Designing a nanobody against a bacterial VapC toxin

A methionine, sitting on a helix just before a run of three glycines, is the landmark of this site on a VapC family toxin from a bacterial type II toxin-antitoxin system. Our binder is a nanobody.

Target sequence: MKLLLDTHVFLWAMEGGGRLRPAAIELITDSSNDLFLSVISVWEIGIKTAIGKLRAPGDIEGGMRALGAAPVAMELPHALQAARLPLHHRDPFDRLIVAQAIVEQMPLVTRDHVLASYGVSIIAA

Starting nanobody: QVQLVESGGALVQPGGSLRLSCAASGFISDFKLIRWYRQAPGKEREWVAGMLVSEDYTSYEDSVKGRFTISRDDARNTVYLQMNSLKPEDTAVYYCNVAKRREYWGQGTQVTVSS

A model of the two together, with the target as the first chain:
């Protein structure tokens, strides 16, 4: 199964999964699943860390390799989809990540159950 | 089935050091996640340190950063937790945990930091 990790789920997995539910640990450690991280999440980490709103490990690319998370590039269909989303959620990073999950037809692994209102498949973290 | 046995827990004075070991019945290199947890009396079990095995990518809970180091020895199928500059608040039962689809837990080893 192809799984798109939201930004916080990725960061928690890099911390060894201590904040993740056992079901999420099972999914991210099952070699039959392919893990993905949006490049928007990488940018979100960089911006929010720089302004003091997020604490993250220093080697994000190394963490992606270690976790086996492949990047999802930003493409025009993702931007168009994000622009069409209803304003249920105002965080521009989350809107783009949800848009990517919709366009790429990937379940989104997240703790934010409100995102299901966009019609994206949600897996609880 | 993987069995984990922790050892090395002891009574130690503040500022002291201990090294915990976690011997595995299987190959440590087969797991994706290796972790140490601790549980103080009357508290919930909390994560202390973790390693993503494929790159030896380590991470630590804020209160132990710079004092604790997770490591492994694949030849001995053993995980270590080196604990330096120990404080009374580090007093807990320490548990080893590994995960690949399923989680496996050790029985724990007691660490007591007291004058």
């Amino acid at each position: 199964m192809k799984l798109l990790l939201d930004t916080h789920v990725f960061l928690w997995a890099m911390e060894g999964g201590g904040r993740l539910r056992p079901a999420a640990i099972e999914l991210i450690t099952d070699s039959s699943n392919d893990l993905f991280l949006s490049v928007i999440s990488v940018w979100e980490i960089g911006i929010k860390t720089a302004i003091g709103k997020l604490r993250a490990p220093g080697d994000i690319e190394g963490g992606m390799r270690a976790l086996g998370a492949a990047p999802v590039a930003m493409e025009l269909p993702h931007a168009l989809q994000a622009a069409r989303l209803p304003l249920h959620h105002r965080d521009p990073f989350d809107r783009l990540i949800v848009a990517q999950a919709i366009v790429e037809q990937m379940p989104l692994v997240t703790r934010d159950h409100v995102l299901a209102s966009y019609g994206v498949s949600i897996i609880a973290a | 089935q993987v069995q984990l046995v922790e050892s090395g827990g002891a009574l130690v004075q503040p500022g002291g050091s201990l090294r915990l070991s976690c011997a595995a019945s299987g190959f440590i290199s087969d797991f994706k996640l290796i972790r140490w947890y601790r549980q103080a009396p009357g508290k919930e079990r909390e994560w202390v340190a973790g390693m993503l095995v494929s790159e030896d990518y380590t991470s630590y809970e804020d209160s132990v950063k710079g004092r604790f180091t997770i490591s492994r020895d694949d030849a001995r199928n053993t995980v270590y937790l080196q604990m330096n500059s120990l404080k009374p608040e580090d007093t807990a039962v320490y548990y080893c945990n590994v995960a690949k689809r399923r989680e496996y837990w050790g029985q724990g080893t007691q660490v007591t930091v007291s004058s």

Nothing here is measured in a laboratory: every structure and outcome is a computed prediction. Numbering runs sequentially along each chain, not by an antibody scheme. Spelled-out residues are the binder's, and three-letter names are the target's. Each candidate is built on the best design so far, the incumbent, and compared with it.

1. In CDR3, glutamate 103 rests against Ile25 on a target helix. Does changing it to arginine weaken the interaction?

Result: Yes, the predicted interaction is far weaker. Arginine keeps Ile25, reaches Pro22 and forms a salt bridge with Glu26. These contacts look attractive and do not explain the loss.

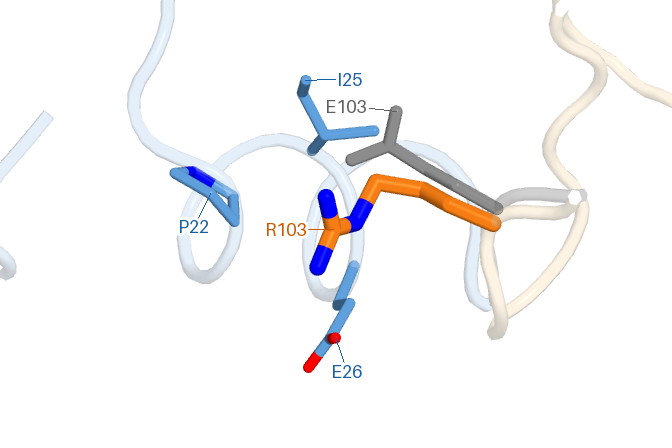
Glutamate 103 to arginine near Pro22, Ile25 and Glu26, with the old side chain gray, the new one orange and target residues blue. Throughout, dashed lines are the polar contacts of just the one model drawn; the text counts only contacts that most of the models share.

2. Lysine 32 in CDR1 hydrogen-bonds to the backbones of Ile28 and Leu67 and packs against Thr29 and Leu67. Glutamate 55 in CDR2 touches Ala66, and lysine 100 in CDR3 grazes Thr29. If we introduce lysine 32 to arginine, glutamate 55 to aspartate and lysine 100 to arginine, should we expect improvement?

Result: No, expect a decline. Arginine 32 keeps the hydrogen bonds but loses the Leu67 packing, while the other two keep their contacts. Its broader tip may fit less well, though no substitution is isolated.

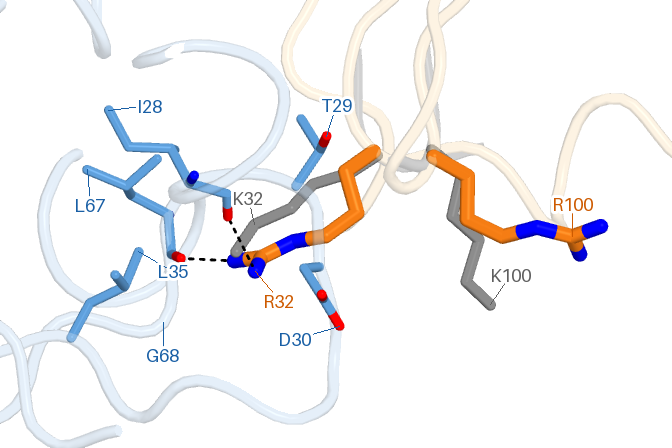
Lysines 32 and 100 to arginine, with Ile28, Thr29 and Leu67.

3. Leucine 52 in CDR2 lies against Ala66 and Leu67. Would swapping the incumbent for a variant with leucine 52 to phenylalanine improve our hit?

Result: Yes, a predicted improvement, and this becomes the incumbent. The ring keeps both contacts and adds Ala13 and Met14. It probably fills the hydrophobic space between two helices more completely, outweighing a few contacts lost elsewhere.

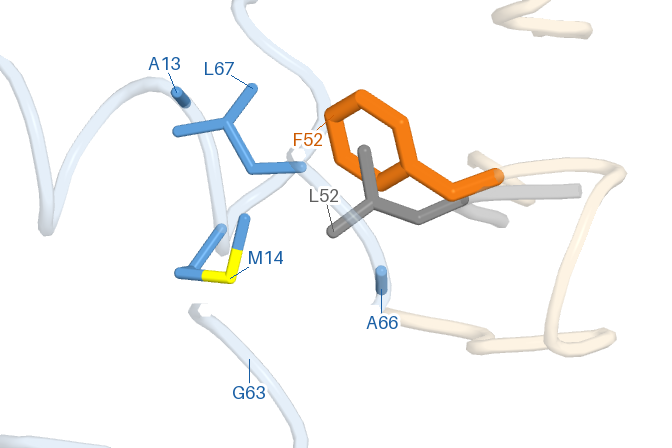
Leucine 52 to phenylalanine among Ala13, Met14, Ala66 and Leu67.

4. Lysine 32 still bonds to Ile28 and Leu67, and glutamate 55 now touches Arg65 and Ala66. With lysine 32 to leucine and glutamate 55 to aspartate, is affinity gained or lost?

Result: Predicted affinity falls sharply, and no reliable pose emerges. Leucine's side chain cannot donate hydrogen bonds, a plausible cause, but this pair cannot settle the blame.

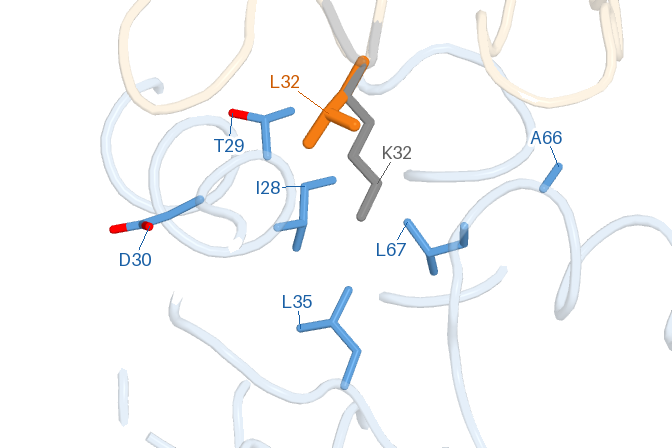
Lysine 32 to leucine, overlaid on the incumbent's pose near Ile28 and Leu67.

5. Serine 59 in CDR2 touches Glu15 and bonds to the backbones of Met14 and Gly16. What is the expected effect of serine 59 to arginine, together with lysine 32 to tyrosine at the Ile28 contact and phenylalanine 52 to leucine beside Met14?

Result: Binding is expected to diminish greatly, with no dependable pose. The candidate undoes the phenylalanine gain and puts bulky groups at two hydrogen-bonding positions, so all three may contribute.

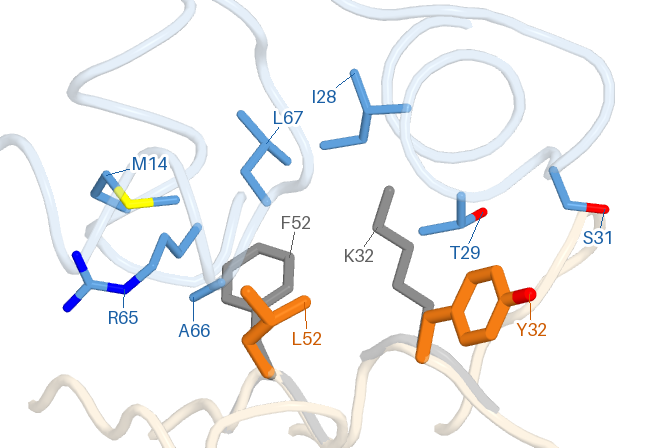
Lysine 32 to tyrosine and phenylalanine 52 to leucine, overlaid on the incumbent's pose near Met14, Ile28 and Leu67.

6. Alanine 99 in CDR3 sits against Thr29. Would the nanobody bind better or worse after alanine 99 to tryptophan?

Result: Far worse, by prediction, and the complex cannot be placed with confidence. There is probably no room for an indole where a methyl group already meets the target.

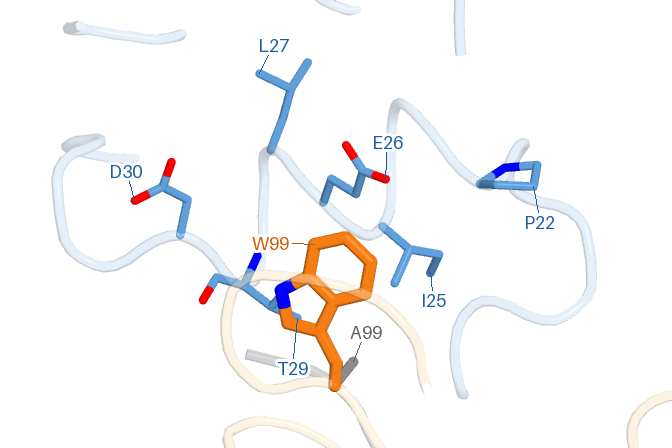
Alanine 99 to tryptophan, overlaid on the incumbent's pose near Ile25, Glu26 and Thr29.

7. Serine 54 in CDR2 only brushes Arg65 and Ala66, whereas lysine 32 and phenylalanine 52 both pack against Leu67. Does combining lysine 32 to asparagine, phenylalanine 52 to isoleucine and serine 54 to tryptophan weaken the interaction?

Result: Yes, severely in the model, leaving the pose uncertain. Asparagine may be too short for lysine's bonds, isoleucine lacks the ring, and tryptophan may crowd the helix.

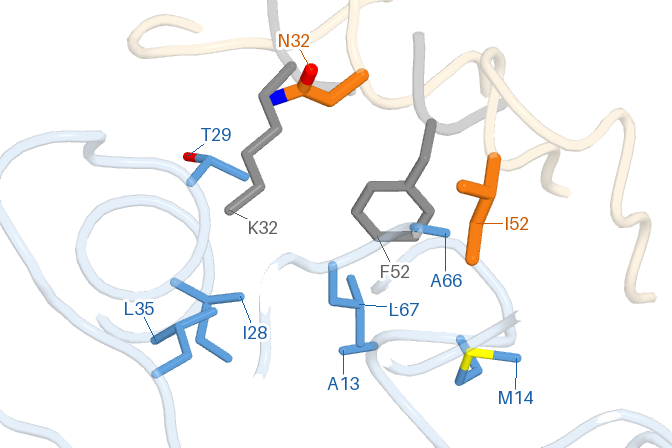
Phenylalanine 52 to isoleucine and lysine 32 to asparagine, with Met14, Ile28 and Leu67.

8. If we introduce lysine 32 to alanine, where it bonds to Ile28 and Leu67, and glutamate 55 to methionine, where it touches Arg65 and Ala66, should the binder improve?

Result: No, expect a steep decline, without a trustworthy pose. Alanine lacks lysine's reach and amine, and methionine removes a negative charge beside Arg65. Either could matter.

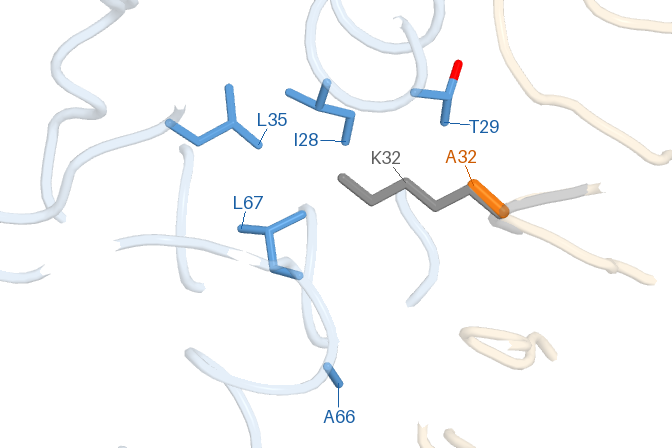
Lysine 32 to alanine, overlaid on the incumbent's pose near Ile28, Thr29 and Leu67.

9. Would lysine 32 to leucine alone, at that same Ile28 and Leu67 contact, improve on the incumbent?

Result: No, a large predicted setback. Leucine touches only Thr29, losing both hydrogen bonds and the Leu67 packing. Elsewhere, framework aspartate 62 loses its salt bridge to Arg55. With the substitution isolated, we can infer that lysine's slender chain and amine tie two helix ends together, as amines suit the exposed carbonyls there.

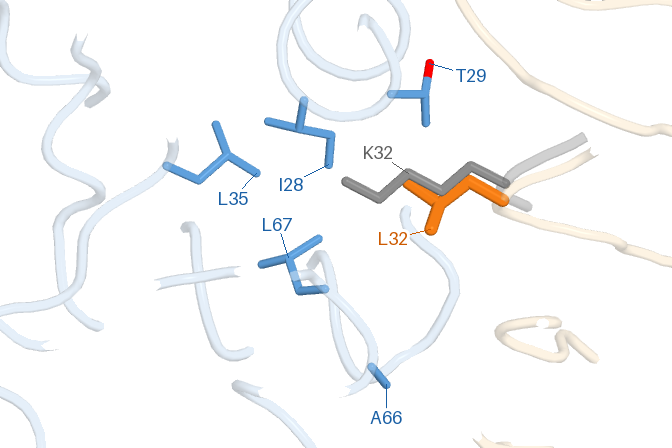
Lysine 32 to leucine, with Ile28, Thr29 and Leu67.

10. Leucine 33 in CDR1 and alanine 99 touch Thr29. Arginine 101 in CDR3 bonds to Thr29 through its own backbone and packs against Asp30. Do leucine 33 to methionine, alanine 99 to serine and arginine 101 to lysine gain or lose affinity?

Result: Together they lose predicted affinity. Yet the old contacts survive, methionine adds Ile25 and lysine forms a salt bridge with Asp30. The contacts offer no explanation.

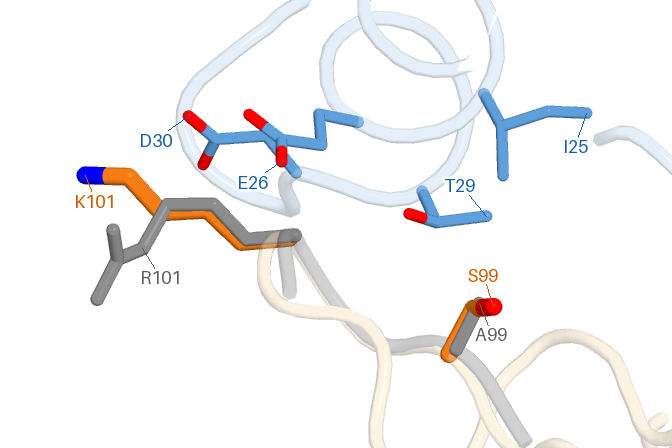
Arginine 101 to lysine and alanine 99 to serine, with Thr29 and Asp30.

11. Glutamate 55 touches Arg65 and Ala66, alanine 99 touches Thr29, and glutamate 103 touches Ile25. What do we expect from glutamate 55 to arginine, alanine 99 to leucine and glutamate 103 to aspartate?

Result: Binding is expected to diminish greatly, and no convincing pose appears. Repulsion from Arg65 and crowding at Thr29 are both plausible.

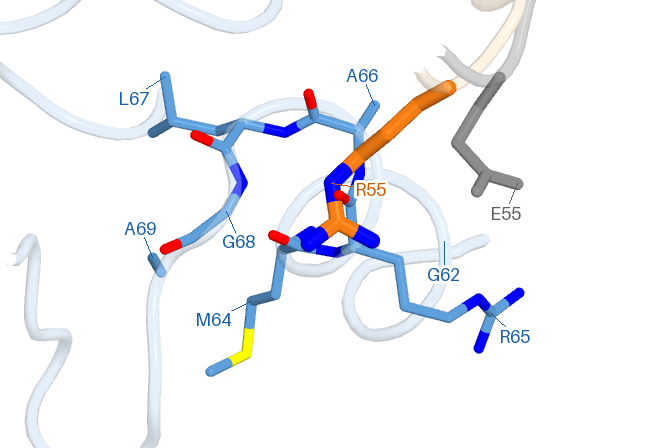
Glutamate 55 to arginine, overlaid on the incumbent's pose near Arg65 and Ala66.

12. Arginine 101 meets Thr29 and Asp30, and glutamate 103 meets Ile25. Is binding better or worse after arginine 101 to histidine and glutamate 103 to methionine?

Result: Neither; predicted binding is similar, and the incumbent stays. Histidine keeps the Thr29 bonds and hydrogen-bonds to Asp30, while methionine touches Pro22 and Ile25. Unless two effects cancel, neither original charge is essential.

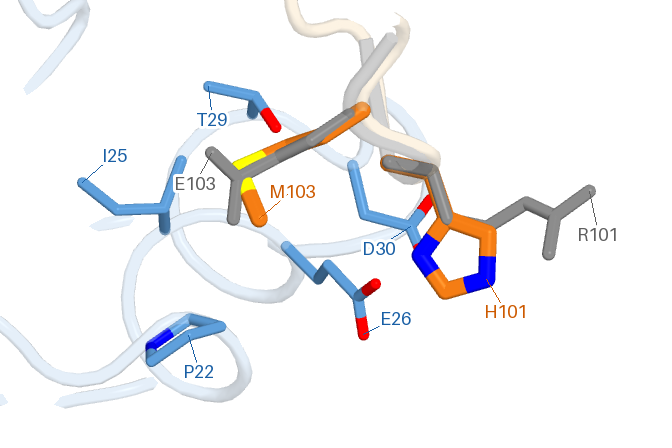
Arginine 101 to histidine and glutamate 103 to methionine, with Pro22, Ile25, Thr29 and Asp30.

13. Alanine 99 rests on Thr29, and lysine 100 skims Thr29 and Ser31. Do alanine 99 to leucine and lysine 100 to arginine weaken the interaction?

Result: Yes, the modelled interaction is far weaker and the pose unreliable. Bulk at binder position 99 is the likelier cause, echoing the tryptophan, though arginine is not cleared.

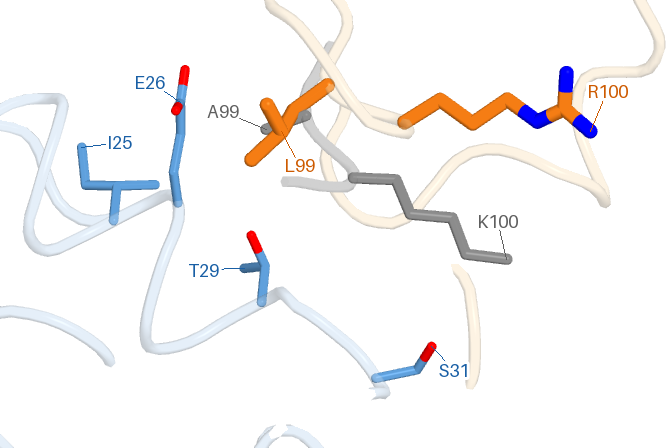
Alanine 99 to leucine and lysine 100 to arginine, with Thr29 and Ser31.

14. Serine 54 hardly reaches Arg65 and Ala66, and arginine 101 contacts Thr29 and Asp30. If we introduce serine 54 to alanine and arginine 101 to glycine, should we expect improvement?

Result: Yes, improvement is expected, and both substitutions enter the incumbent. Alanine settles against Ala66, and neighbouring glutamate 55 gains a salt bridge with Arg65. Glycine loses Asp30 but keeps the Thr29 bonds, which need only a backbone. A closer CDR2 fit may help, but neither substitution can claim the credit alone.

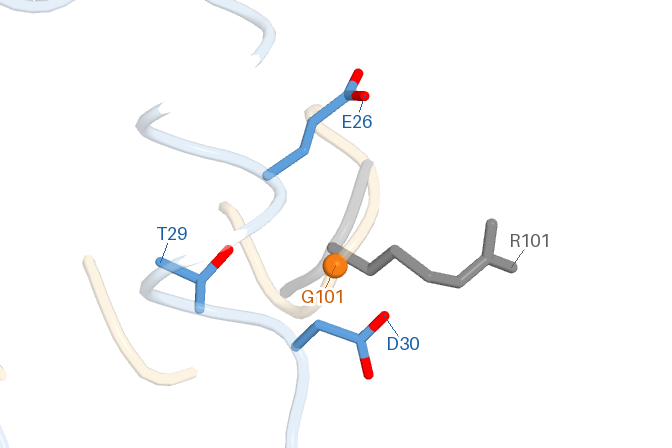
Arginine 101 to glycine, with Glu26, Thr29 and Asp30.

15. Lysine 32 bonds to Ile28 and Leu67, arginine 35 in CDR1 touches Ile25, and tyrosine 57 in CDR2 covers Met14, Gly62, Gly63 and Ala66. Would lysine 32 to glutamate, arginine 35 to phenylalanine and tyrosine 57 to serine improve our hit?

Result: No, a major predicted setback, with no credible pose. Glutamate should repel the carbonyls that suit lysine, and serine cannot cover what a ring does, but the causes are entangled.

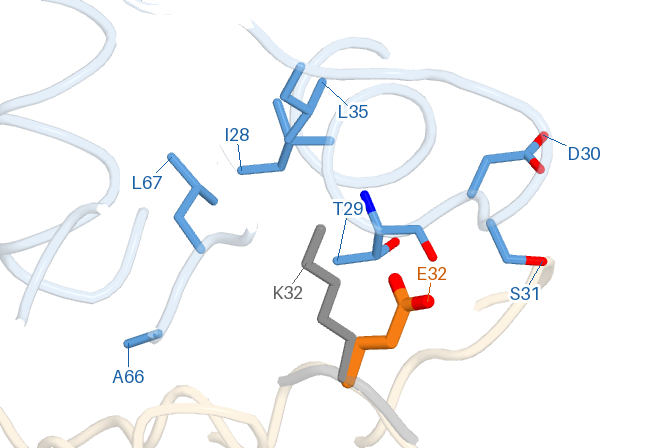
Lysine 32 to glutamate, overlaid on the incumbent's pose near Ile28 and Leu67.

16. Does tyrosine 57 to phenylalanine, over that patch of Met14, Gly62, Gly63 and Ala66, gain or lose affinity?

Result: Neither; predicted affinity is essentially unchanged, and tyrosine stays. All four contacts persist, suggesting that the ring does the work and the hydroxyl adds little. Glycines leave a flat surface that suits an aromatic face.

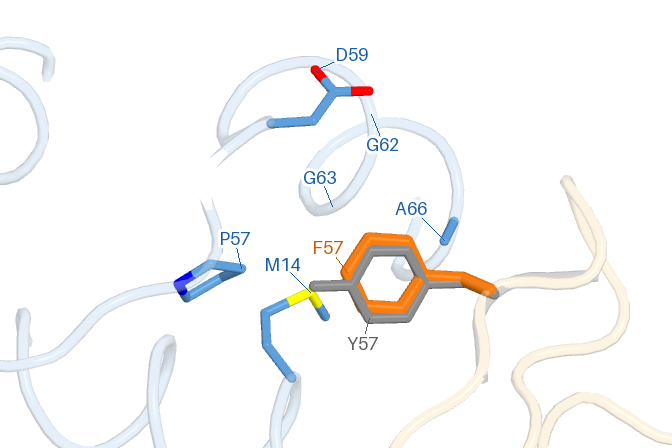
Tyrosine 57 to phenylalanine, with Met14, Gly62, Gly63 and Ala66.

17. Arginine 35 touches Ile25, and lysine 100 grazes Thr29 and Ser31. What is the expected effect of arginine 35 to histidine with lysine 100 to glutamate?

Result: Much diminished binding is expected. Histidine leaves Ile25 to pack against Gly16 and bond to its backbone, while glutamate remains peripheral. Losing two positive charges near an acidic stretch of target may hurt, but the contacts do not establish why.

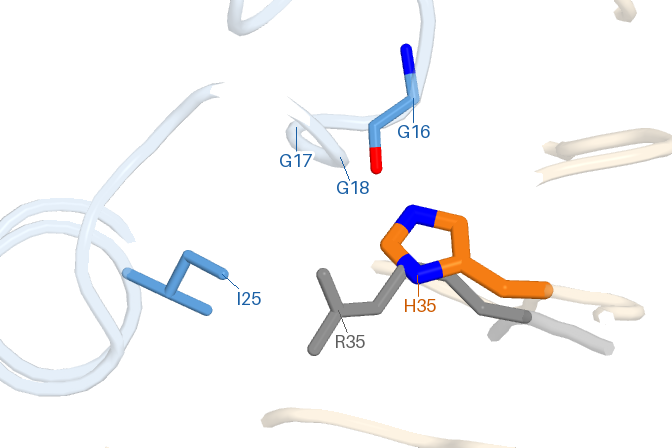
Arginine 35 to histidine, with Gly16 and Ile25.

18. Serine 59 touches Glu15 and bonds to the Gly16 backbone, and arginine 35 touches Ile25. Is binding better or worse after arginine 35 to phenylalanine and serine 59 to lysine?

Result: Much worse, the model predicts. Phenylalanine shifts to Gly16, lysine touches only Met14, and alanine 54 loses Ala66. Losing the backbone bond or the Ile25 contact could each contribute.

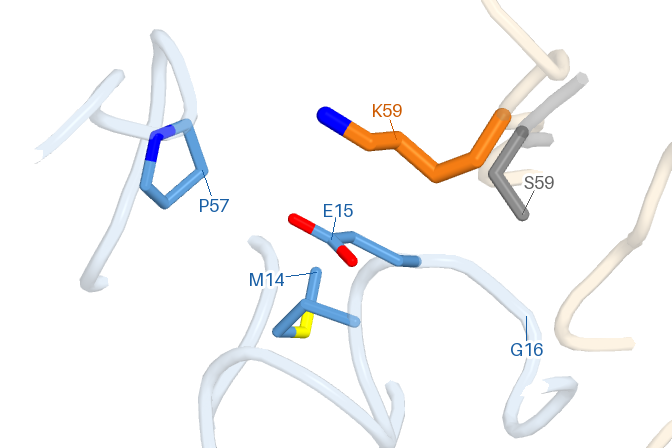
Serine 59 to lysine, with Met14, Glu15 and Gly16.

19. The binder's aspartates 30 and 56 make no steady contact, and tyrosine 57 covers Met14, Gly62, Gly63 and Ala66. Does changing both aspartates to serine, with tyrosine 57 to tryptophan, weaken the interaction?

Result: No, the predicted interaction tightens, giving a new incumbent. Tryptophan keeps those contacts, adds Pro57 and Asp59, and hydrogen-bonds to the Met14 backbone. Serine 59 gains a bond to the Glu15 backbone, while the new serines still make no steady contact. The larger ring is the likeliest contributor, though removing two negative charges may also help.

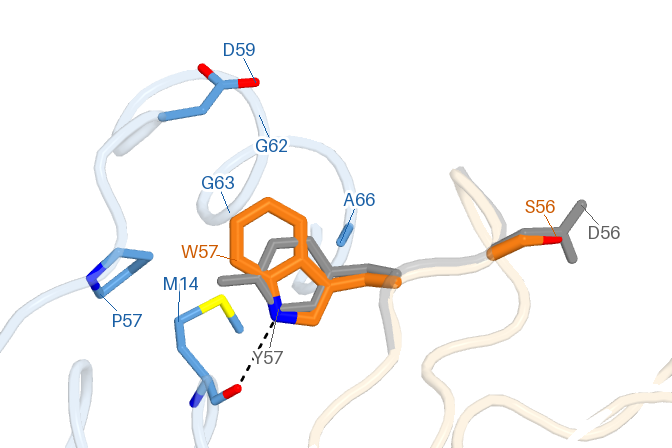
Tyrosine 57 to tryptophan and aspartate 56 to serine, with Met14, Pro57, Asp59 and Gly63.

This last candidate is the best overall, predicted to bind far better than the start, with a confidently modelled interface. It carries serine 30, phenylalanine 52, alanine 54, serine 56, tryptophan 57 and glycine 101.

Final nanobody: QVQLVESGGALVQPGGSLRLSCAASGFISSFKLIRWYRQAPGKEREWVAGMFVAESWTSYEDSVKGRFTISRDDARNTVYLQMNSLKPEDTAVYYCNVAKGREYWGQGTQVTVSS

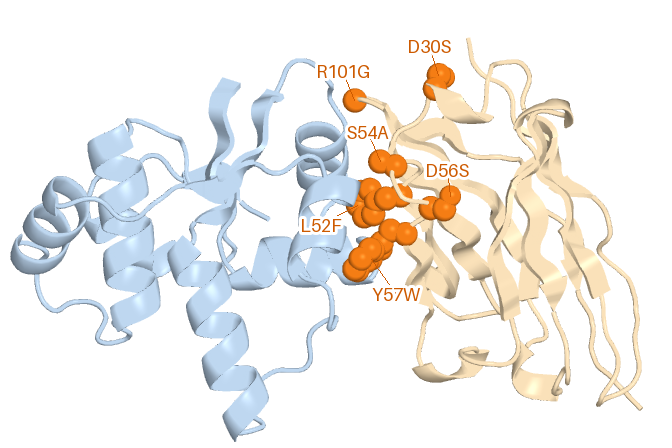
The final complex, with the target pale blue, the binder pale orange and side chains that differ from the start as orange spheres.

What does this target want from a binder? The predictions favor aromatic rings around Met14 and Ala66: phenylalanine at binder position 52 and a broad ring, tryptophan in the best design, at 57. They favor lysine 32, bonding to the backbones of Ile28 and Leu67; every candidate that replaces it fares worse. Small residues suit the close approaches, with alanine at 54 and 99 and serine at 59, while position 101 appears to need mainly its backbone against Thr29. Arginine 35 and the salt bridges from glutamate 55 to Arg65 and aspartate 62 to Arg55 seem worth keeping, though none is tested alone. The predictions argue against bulk at 99, against arginine at 103, and against assuming that an added salt bridge makes a better design.